# Substitutions in a nanobody against a bacterial NusB/RsmB/TIM44 domain-containing protein

The starting design is a nanobody (VHH) that lays its CDR loops and part of its framework against a mostly helical surface of a bacterial NusB/RsmB/TIM44 domain-containing protein. All structures and outcomes here come from computation, not measurement.

Target: MKDFRAISFESIFNSDINFEHTEVVKNKLEDNQLLRCNQLLENTKLNNERIINSIETYSNNWSYARIGKVEKCTLILGISELIMNLTPKKVVISEWVKLTDKHSSQSGAKFVNGILNAVSNEIE

Starting nanobody: EVQLVESGGGLVQPGRSLTLSCAASGFTSGLNNAGWYRQAPGKQRELVAAIIRDVTGYADSVKGRFTISRDNAKNSIYLQMNSLRPEDTALYYCAAVQQRGGDGYWGQGTQVTVSS

Predicted structure:
Amino acid sequence: MKDFRAISFESIFNSDINFEHTEVVKNKLEDNQLLRCNQLLENTKLNNERIINSIETYSNNWSYARIGKVEKCTLILGISELIMNLTPKKVVISEWVKLTDKHSSQSGAKFVNGILNAVSNEIE
Amino acid sequence: EVQLVESGGGLVQPGRSLTLSCAASGFTSGLNNAGWYRQAPGKQRELVAAIIRDVTGYADSVKGRFTISRDNAKNSIYLQMNSLRPEDTALYYCAAVQQRGGDGYWGQGTQVTVSS
Repeated sequence: MKDFRAISFESIFNSDINFEHTEVVKNKLEDNQLLRCNQLLENTKLNNERIINSIETYSNNWSYARIGKVEKCTLILGISELIMNLTPKKVVISEWVKLTDKHSSQSGAKFVNGILNAVSNEIE
Repeated sequence: EVQLVESGGGLVQPGRSLTLSCAASGFTSGLNNAGWYRQAPGKQRELVAAIIRDVTGYADSVKGRFTISRDNAKNSIYLQMNSLRPEDTALYYCAAVQQRGGDGYWGQGTQVTVSS
């Protein structure tokens, strides 16, 4: 099923992780999945500093700059969705890990899984 | 059945104010993730203001002039629009995401026209 996560990922990946110029998706806004996408991207902009700080905190000695582009995008959006608390945490983590595995690697997916789980324990 | 119904649009002179209302029905956990969007003729629909749980956000073009608010007892969100400009002329839509399932819904829109 094509969903708002895939669209949000494409938007942020193609904009080189630039939220100020993230366009409203090309489809009409009345699409319910595009509404979810727009809200996810807006939350990402509003909470950008908090999200980046969480990644840096839990990536151990792995500098933010050295994280692959796919993993950056899925971490940023995954943490943003966890903050929104619209979907159960286990589902959120699973979906962003799956998307990471699809576009990057199994080791990238493990890295993203570890960080998203650590962050999810703080958001309670 | 989930419904969002906007009201409060109209024709106003530049510099004046309007309050838009959006009444919701059928939402199981209130209007925790909701917002106002607008579409001017020939343009794409754009975000104006959003409430996402406890955080509000605004488009740069409306910051300081528009205020979004929520009244959970009335199952409604509002947009207070002050110091209106001709550039604010648009069809204004309320939109919200239901907590369970994450389904999104749109109202039908209310027209705001700012002209001398």

Numbering is sequential along each chain, not by an antibody scheme. At the centre, CDR3 residue V97 rests against target L35, R36, Q39 and L86, while binder Y37, A95 and W106 also gather around L35. To one side, CDR2 covers target E42, N43, L46 and M84. Binder Q99 and the backbones of G102 and G104 supply hydrogen bonds from CDR3.

## Variant 1: V97I

Binder V97 sits among target L35, R36, Q39 and L86, and isoleucine lengthens it by one carbon. Against the starting design, V97I is predicted to be far stronger, and it becomes the running best.

I97 has the same neighbours, so it probably fills the space between them more completely. Target Q39 also changes hydrogen-bond partners, from the backbone of binder N33 to framework Y37.

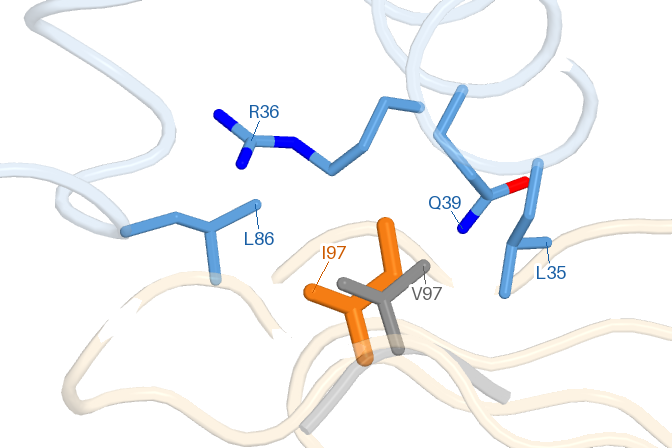
V97I among target L35, R36, Q39 and L86, with the old side chain gray, the new one orange and target residues blue. Throughout, dashed lines are the polar contacts of just the one model drawn; only those that persist from model to model count as bonds in the text.

## Variant 2: G104Y

In the running best, CDR3 residue G104 only grazes target N32 and L35. The G104Y variant is modelled as much the weaker binder.

It has no reliable pose from which to read contacts. The ring may lack room, or the loop may need a backbone conformation that favors glycine.

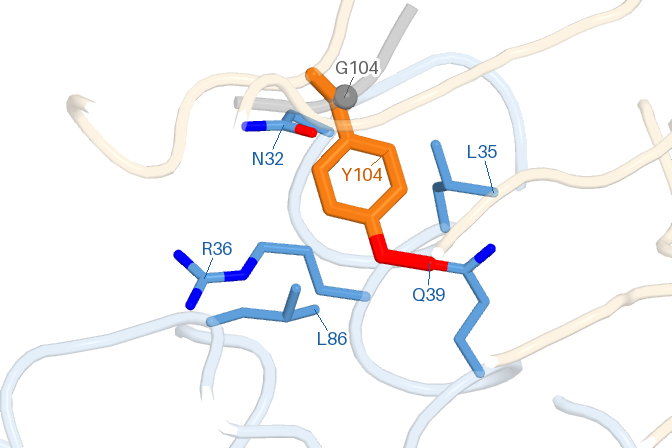
G104Y with target N32, L35, R36, Q39 and L86.

## Variant 3: N33G/G57R

N33 in CDR1 leans on target L86, and G57 in CDR2 skims target E42 and L46. With both substitutions in place, the nanobody is expected to bind far more loosely.

Its placement becomes uncertain. Losing the contact with target L86 or crowding CDR2 with arginine could each be responsible.

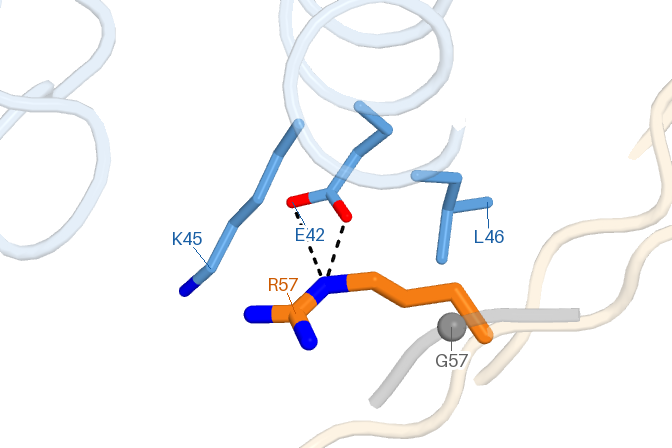
G57R beside target E42, K45 and L46.

## Variant 4: Y58I

Y58 in CDR2 makes only glancing contact with target E42. Predicted affinity after Y58I is essentially unchanged, and the substitution is not kept.

I58 is just as marginal to the interface, suggesting that the ring contributes little to binding.

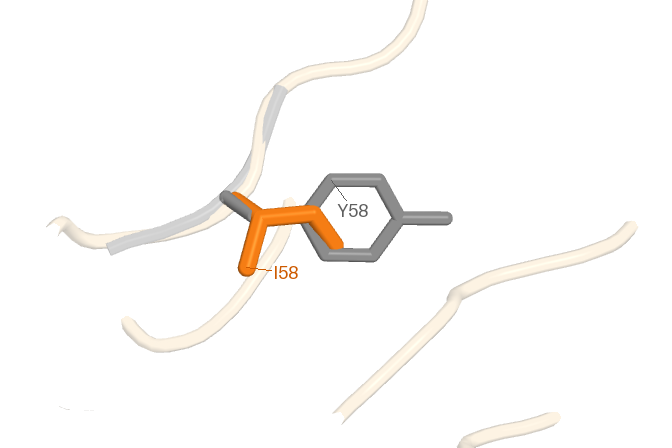
Y58I, with no target residue near enough to be drawn.

## Variant 5: T56M/Q98M

T56 in CDR2 brushes target L46, as Q98 in CDR3 does target L86. As for putting methionine at both, the prediction is looser binding than the running best.

Neither methionine adds appreciable packing. The backbones of binder A34 and Y58 gain hydrogen bonds to target Q39 and E42, respectively, while binder Y37 loses its bond to Q39. That exchange does not clearly explain the decline.

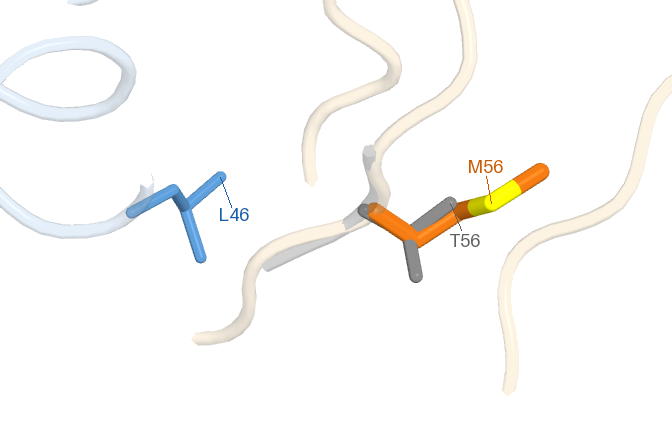
T56M next to target L46.

## Variant 6: I51E/G104Y

I51 in CDR2 is at the edge of contact with target Q39, and binder G104 lies near target N32 and L35. Compared with the running best, I51E/G104Y is computed to be far weaker.

No dependable pose emerges. G104Y is already very costly alone, so this says little about the glutamate.

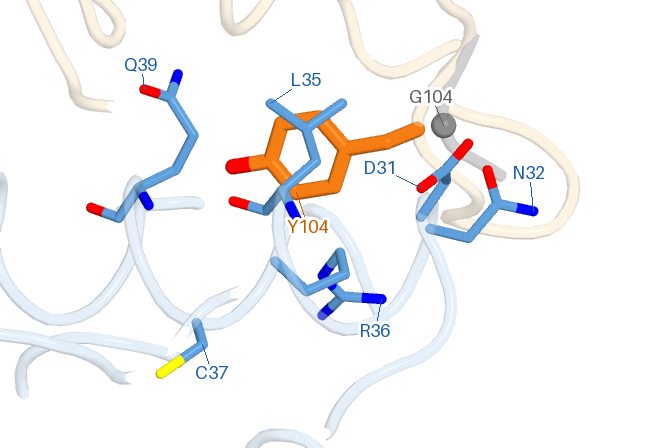
G104Y laid onto the earlier design's pose, near target D31, N32, L35 and R36.

## Variant 7: I97R

Binder I97 fills the space between target L35, R36, Q39 and L86. Built from the running best, the I97R variant is by far the weaker binder in the prediction.

The complex cannot be placed with confidence. Arginine would probably push a long, charged side chain between two target leucines and beside the like charge of R36.

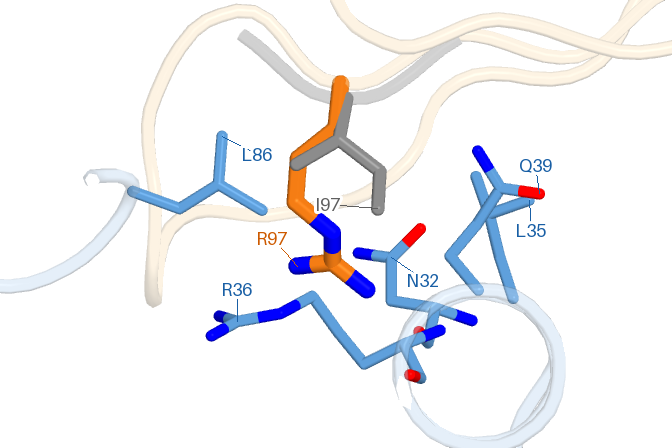
I97R superimposed on the earlier design's pose, among target L35, R36, Q39 and L86.

## Variant 8: G102D/G104S/Y105V

In CDR3, the G102 backbone hydrogen-bonds to target R36, while G104 and Y105 lightly touch target N32 and L35. Once all three are replaced, the nanobody is predicted to bind much more loosely.

Yet the new contacts look attractive. Binder D102 forms a salt bridge with target R36 and a hydrogen bond to T87, binder S104 packs against target N32 and L35, and framework R45 pairs with target D31. However, binder Y37 and Q99 lose their hydrogen bonds to target Q39 and the N85 backbone. Those losses, or strain from replacing glycines, may outweigh the gains.

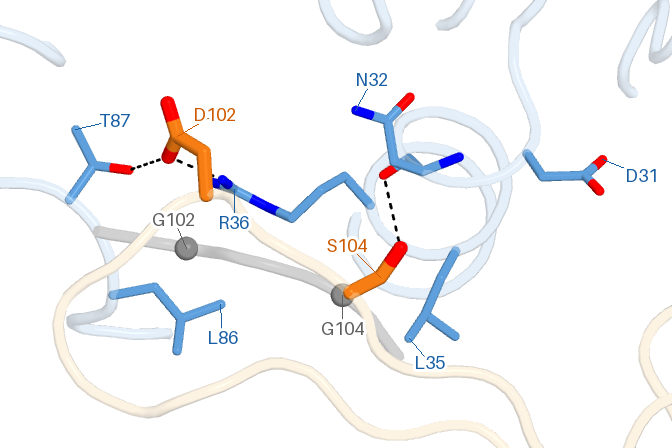
G102D and G104S with target D31, N32, L35, R36 and T87.

## Variant 9: G57Y

Binder G57, with no side chain, scarcely reaches target E42 and L46. Computed affinity following G57Y turns out far lower.

There is no trustworthy pose, but the substitution is isolated. CDR2 may pass too close to the target helix to fit a ring, or may depend on glycine's flexibility.

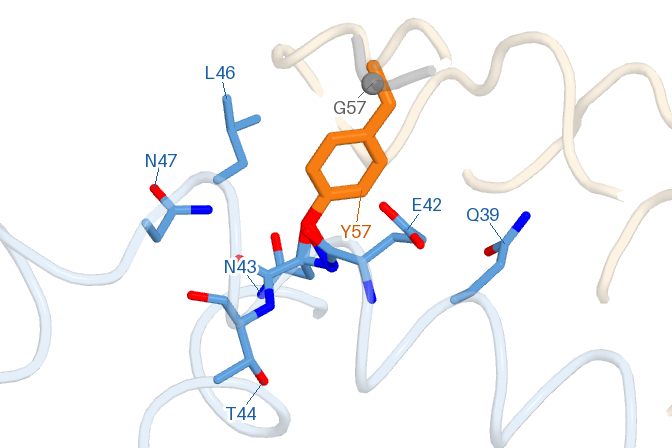
G57Y near target Q39, E42, N43 and L46.

## Variant 10: I52V

I52 in CDR2 nestles against target Q39, E42, N43 and M84. For I52V, which removes one carbon, the expectation is looser binding than the running best.

V52 keeps target N43 and M84 but no longer packs against Q39 and E42, and binder Y37 loses its hydrogen bond to Q39. As at position 97, valine seems too short for the space.

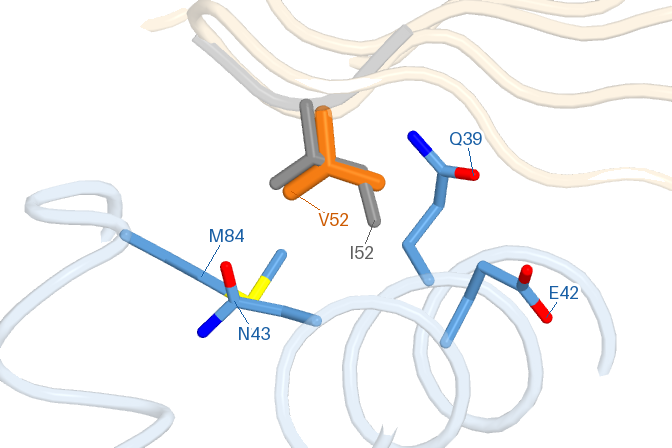
I52V among target Q39, E42, N43 and M84.

## Variant 11: A34Y/G57F

A34 in CDR1 has slight contact with target Q39, as binder G57 does with target E42 and L46. Set against the running best, A34Y/G57F is predicted to be far weaker.

The binding geometry is unresolved. The result fits the other bulky replacements at binder position 57, although A34Y may add its own penalty.

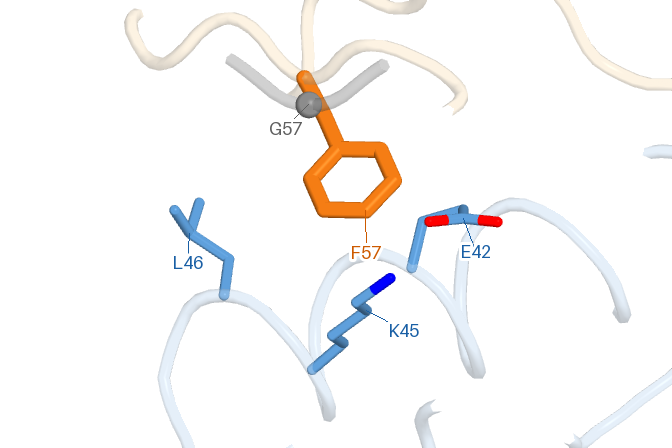
G57F beside target E42, K45 and L46.

## Variant 12: I97L

Binder I97 contacts target L35, R36, Q39 and L86, and leucine offers the same volume with different branching. The I97L variant is modelled as neither clearly stronger nor weaker, so isoleucine stays.

L97 keeps those neighbours, and the backbone of binder G101 gains a hydrogen bond to target R36. Aliphatic size appears to matter more here than branching.

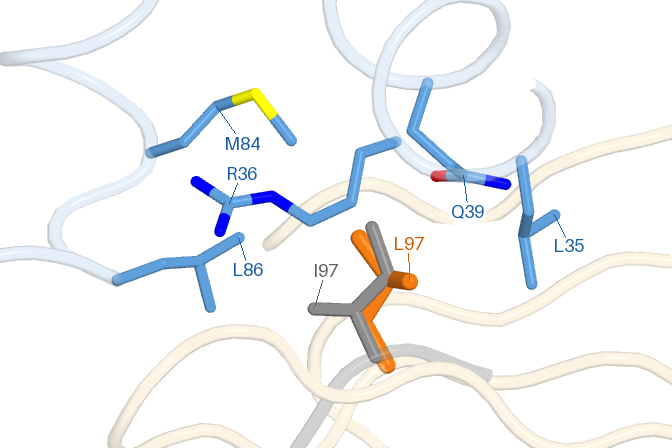
I97L with target L35, R36, Q39, M84 and L86.

## Variant 13: N33Q/I97Y

Binder N33 and I97 both rest on target L86, with I97 also meeting target L35, R36 and Q39. With N33Q/I97Y installed, the nanobody is expected to bind far more loosely.

It finds no convincing pose. Tyrosine plausibly overfills the central site, though the longer glutamine could contribute.

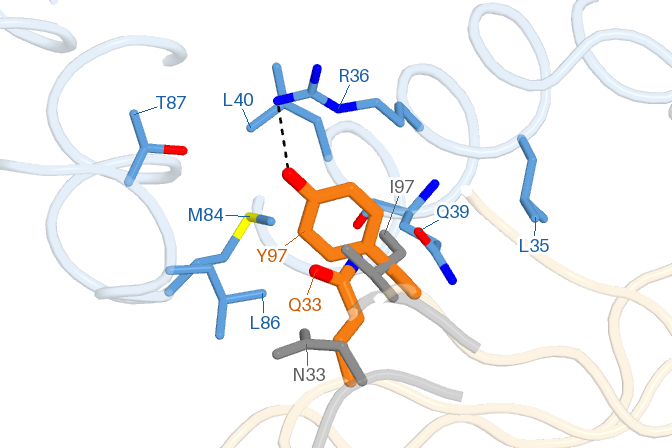
I97Y and N33Q near target L35, R36, Q39, M84 and L86.

## Variant 14: R53N/I97V/Q98E

R53 in CDR2 lies against target M84, binder I97 occupies the central site, and binder Q98 grazes target L86. Predicted affinity after R53N/I97V/Q98E is far lower.

The pose is too uncertain to interpret. Returning to valine undoes a large gain and is the likeliest cause, but the other substitutions cannot be judged separately.

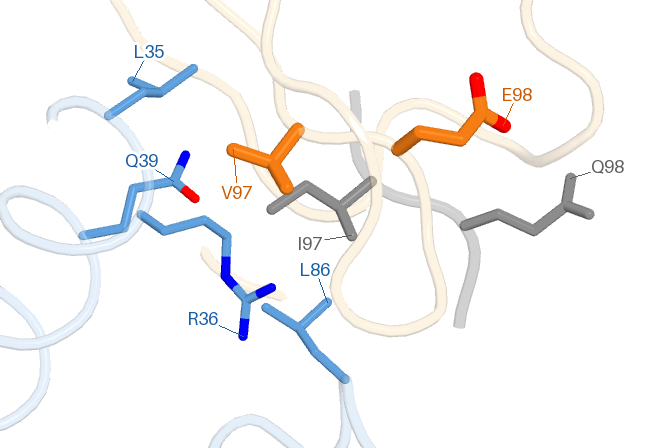
I97V and Q98E with target L35, R36, Q39 and L86.

## Variant 15: V55Q/R100G

V55 in CDR2 packs against target L46, while R100 in CDR3 hardly touches target L86. For this pair, the prediction is tighter binding, and V55Q/R100G joins the running best.

Q55 retains target L46 and adds a hydrogen bond to N47, and G100 makes a backbone-to-backbone hydrogen bond with target L86. Binder N33 and the A34 backbone also bond to target Q39, and framework R45 forms a salt bridge with target D31. Glutamine's reach and glycine's flexibility could both help, but neither is tested alone.

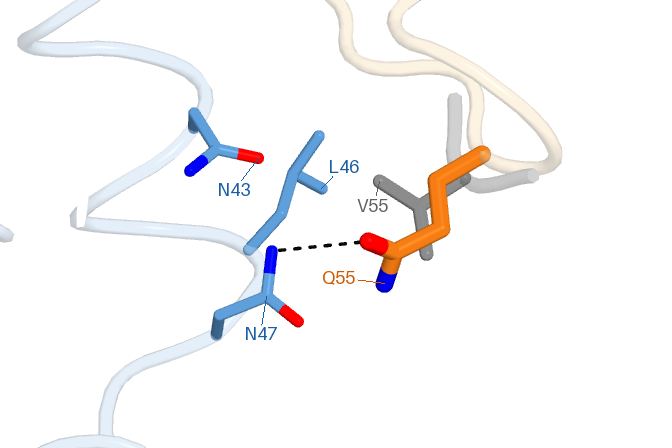
V55Q beside target N43, L46 and N47.

## Variant 16: R53N/Q99R/G101S

Binder R53 rests on target M84. In CDR3, Q99 hydrogen-bonds to the target N85 backbone and G101 skims target R36 and L86. Relative to the running best, R53N/Q99R/G101S is computed to be stronger, and all three are carried forward.

N53 trades packing for a hydrogen bond to the target I83 backbone, R99 preserves the bond to target N85, and S101 only brushes target L86 and T87. The new bond is a plausible, unisolated source of the gain. Evidently R53N can be accommodated, despite its presence in variant 14.

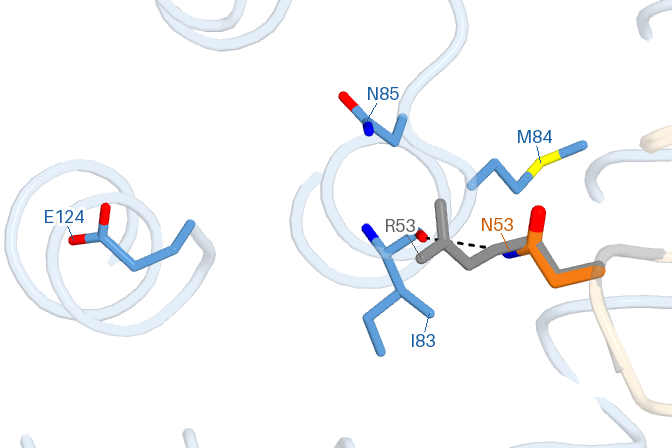
R53N near target I83, M84, N85 and E124.

## Variant 17: A34T/Q55L

Binder A34 bonds to target Q39 through its backbone, and binder Q55 contacts target L46 and hydrogen-bonds to N47. The A34T/Q55L variant is predicted to be about as strong as the running best, which stays as it is.

T34 keeps the backbone bond. L55 still covers target L46 but gives up N47, and a salt bridge between binder D60 and target K45 disappears. Those polar contacts may be dispensable, or their loss may be offset.

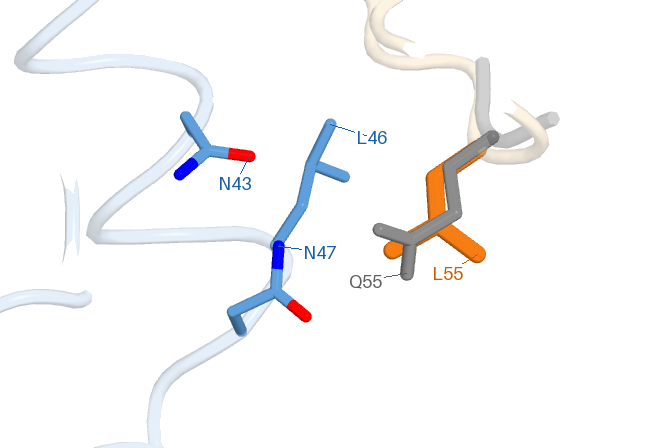
Q55L beside target N43, L46 and N47.

## Variant 18: G35D/S101L/G104R

G35 in CDR1 just reaches target Q39. In CDR3, S101 grazes target L86 and T87, and the G104 backbone hydrogen-bonds to target N32. Once G35D/S101L/G104R is introduced, the nanobody is modelled as binding far more loosely.

No reliable pose remains. G104R is a suspect, given the other replacements there, but aspartate at the usually sheltered position 35 could also be costly.

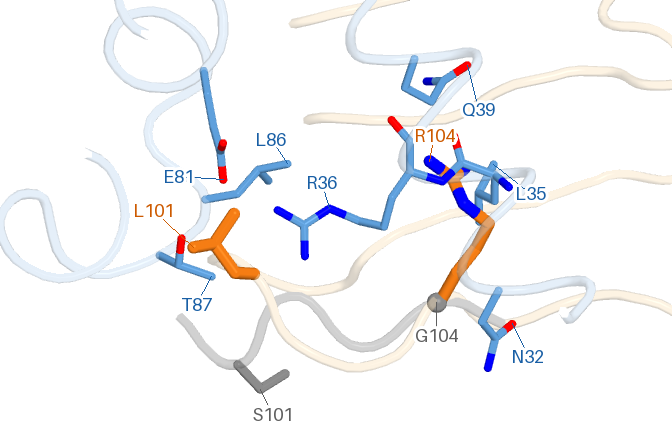
S101L and G104R laid onto the earlier design's pose, with target N32, L35, R36, L86 and T87.

## The final design: R53N/V55Q/V97I/Q99R/R100G/G101S

The overall best is variant 16, which carries the substitutions of variants 1 and 15. It is predicted to bind far more strongly than the start, through a confidently modelled interface.

Final nanobody: EVQLVESGGGLVQPGRSLTLSCAASGFTSGLNNAGWYRQAPGKQRELVAAIINDQTGYADSVKGRFTISRDNAKNSIYLQMNSLRPEDTALYYCAAIQRGSGDGYWGQGTQVTVSS

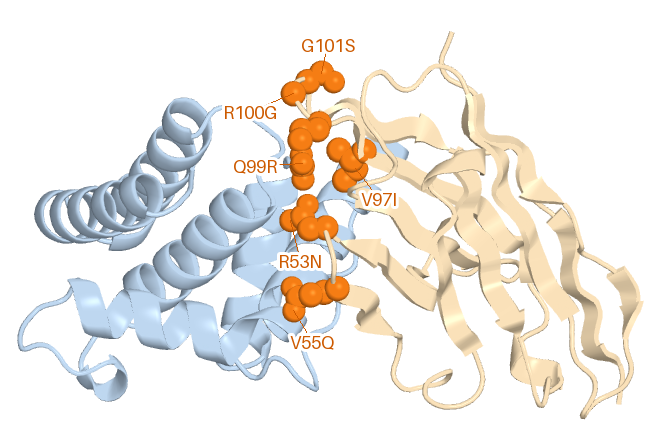
The whole final complex, with the target pale blue, the binder pale orange and side chains that differ from the start as orange spheres.

## What this target wants from a binder

The predictions favor closely fitted aliphatic side chains at the centre. Binder position 97 does best with isoleucine or leucine against target L35, R36, Q39 and L86, and position 52 prefers isoleucine to valine against target Q39, E42, N43 and M84. Framework Y37 and W106 complete the cover over target L35, though neither is varied.

Around this core, the favored designs hydrogen-bond to target Q39 and to the target backbone at I83, N85 and L86. That backbone is met by binder N53, glutamine or arginine at 99, and G100, whose individual contributions remain uncertain. At binder position 55, either glutamine or leucine appears adequate to cover target L46.

The predictions disfavor valine, arginine and probably tyrosine at binder position 97. They also argue for keeping binder G57 and G104: although both make little contact, every variant that replaces either is computed to bind far more weakly.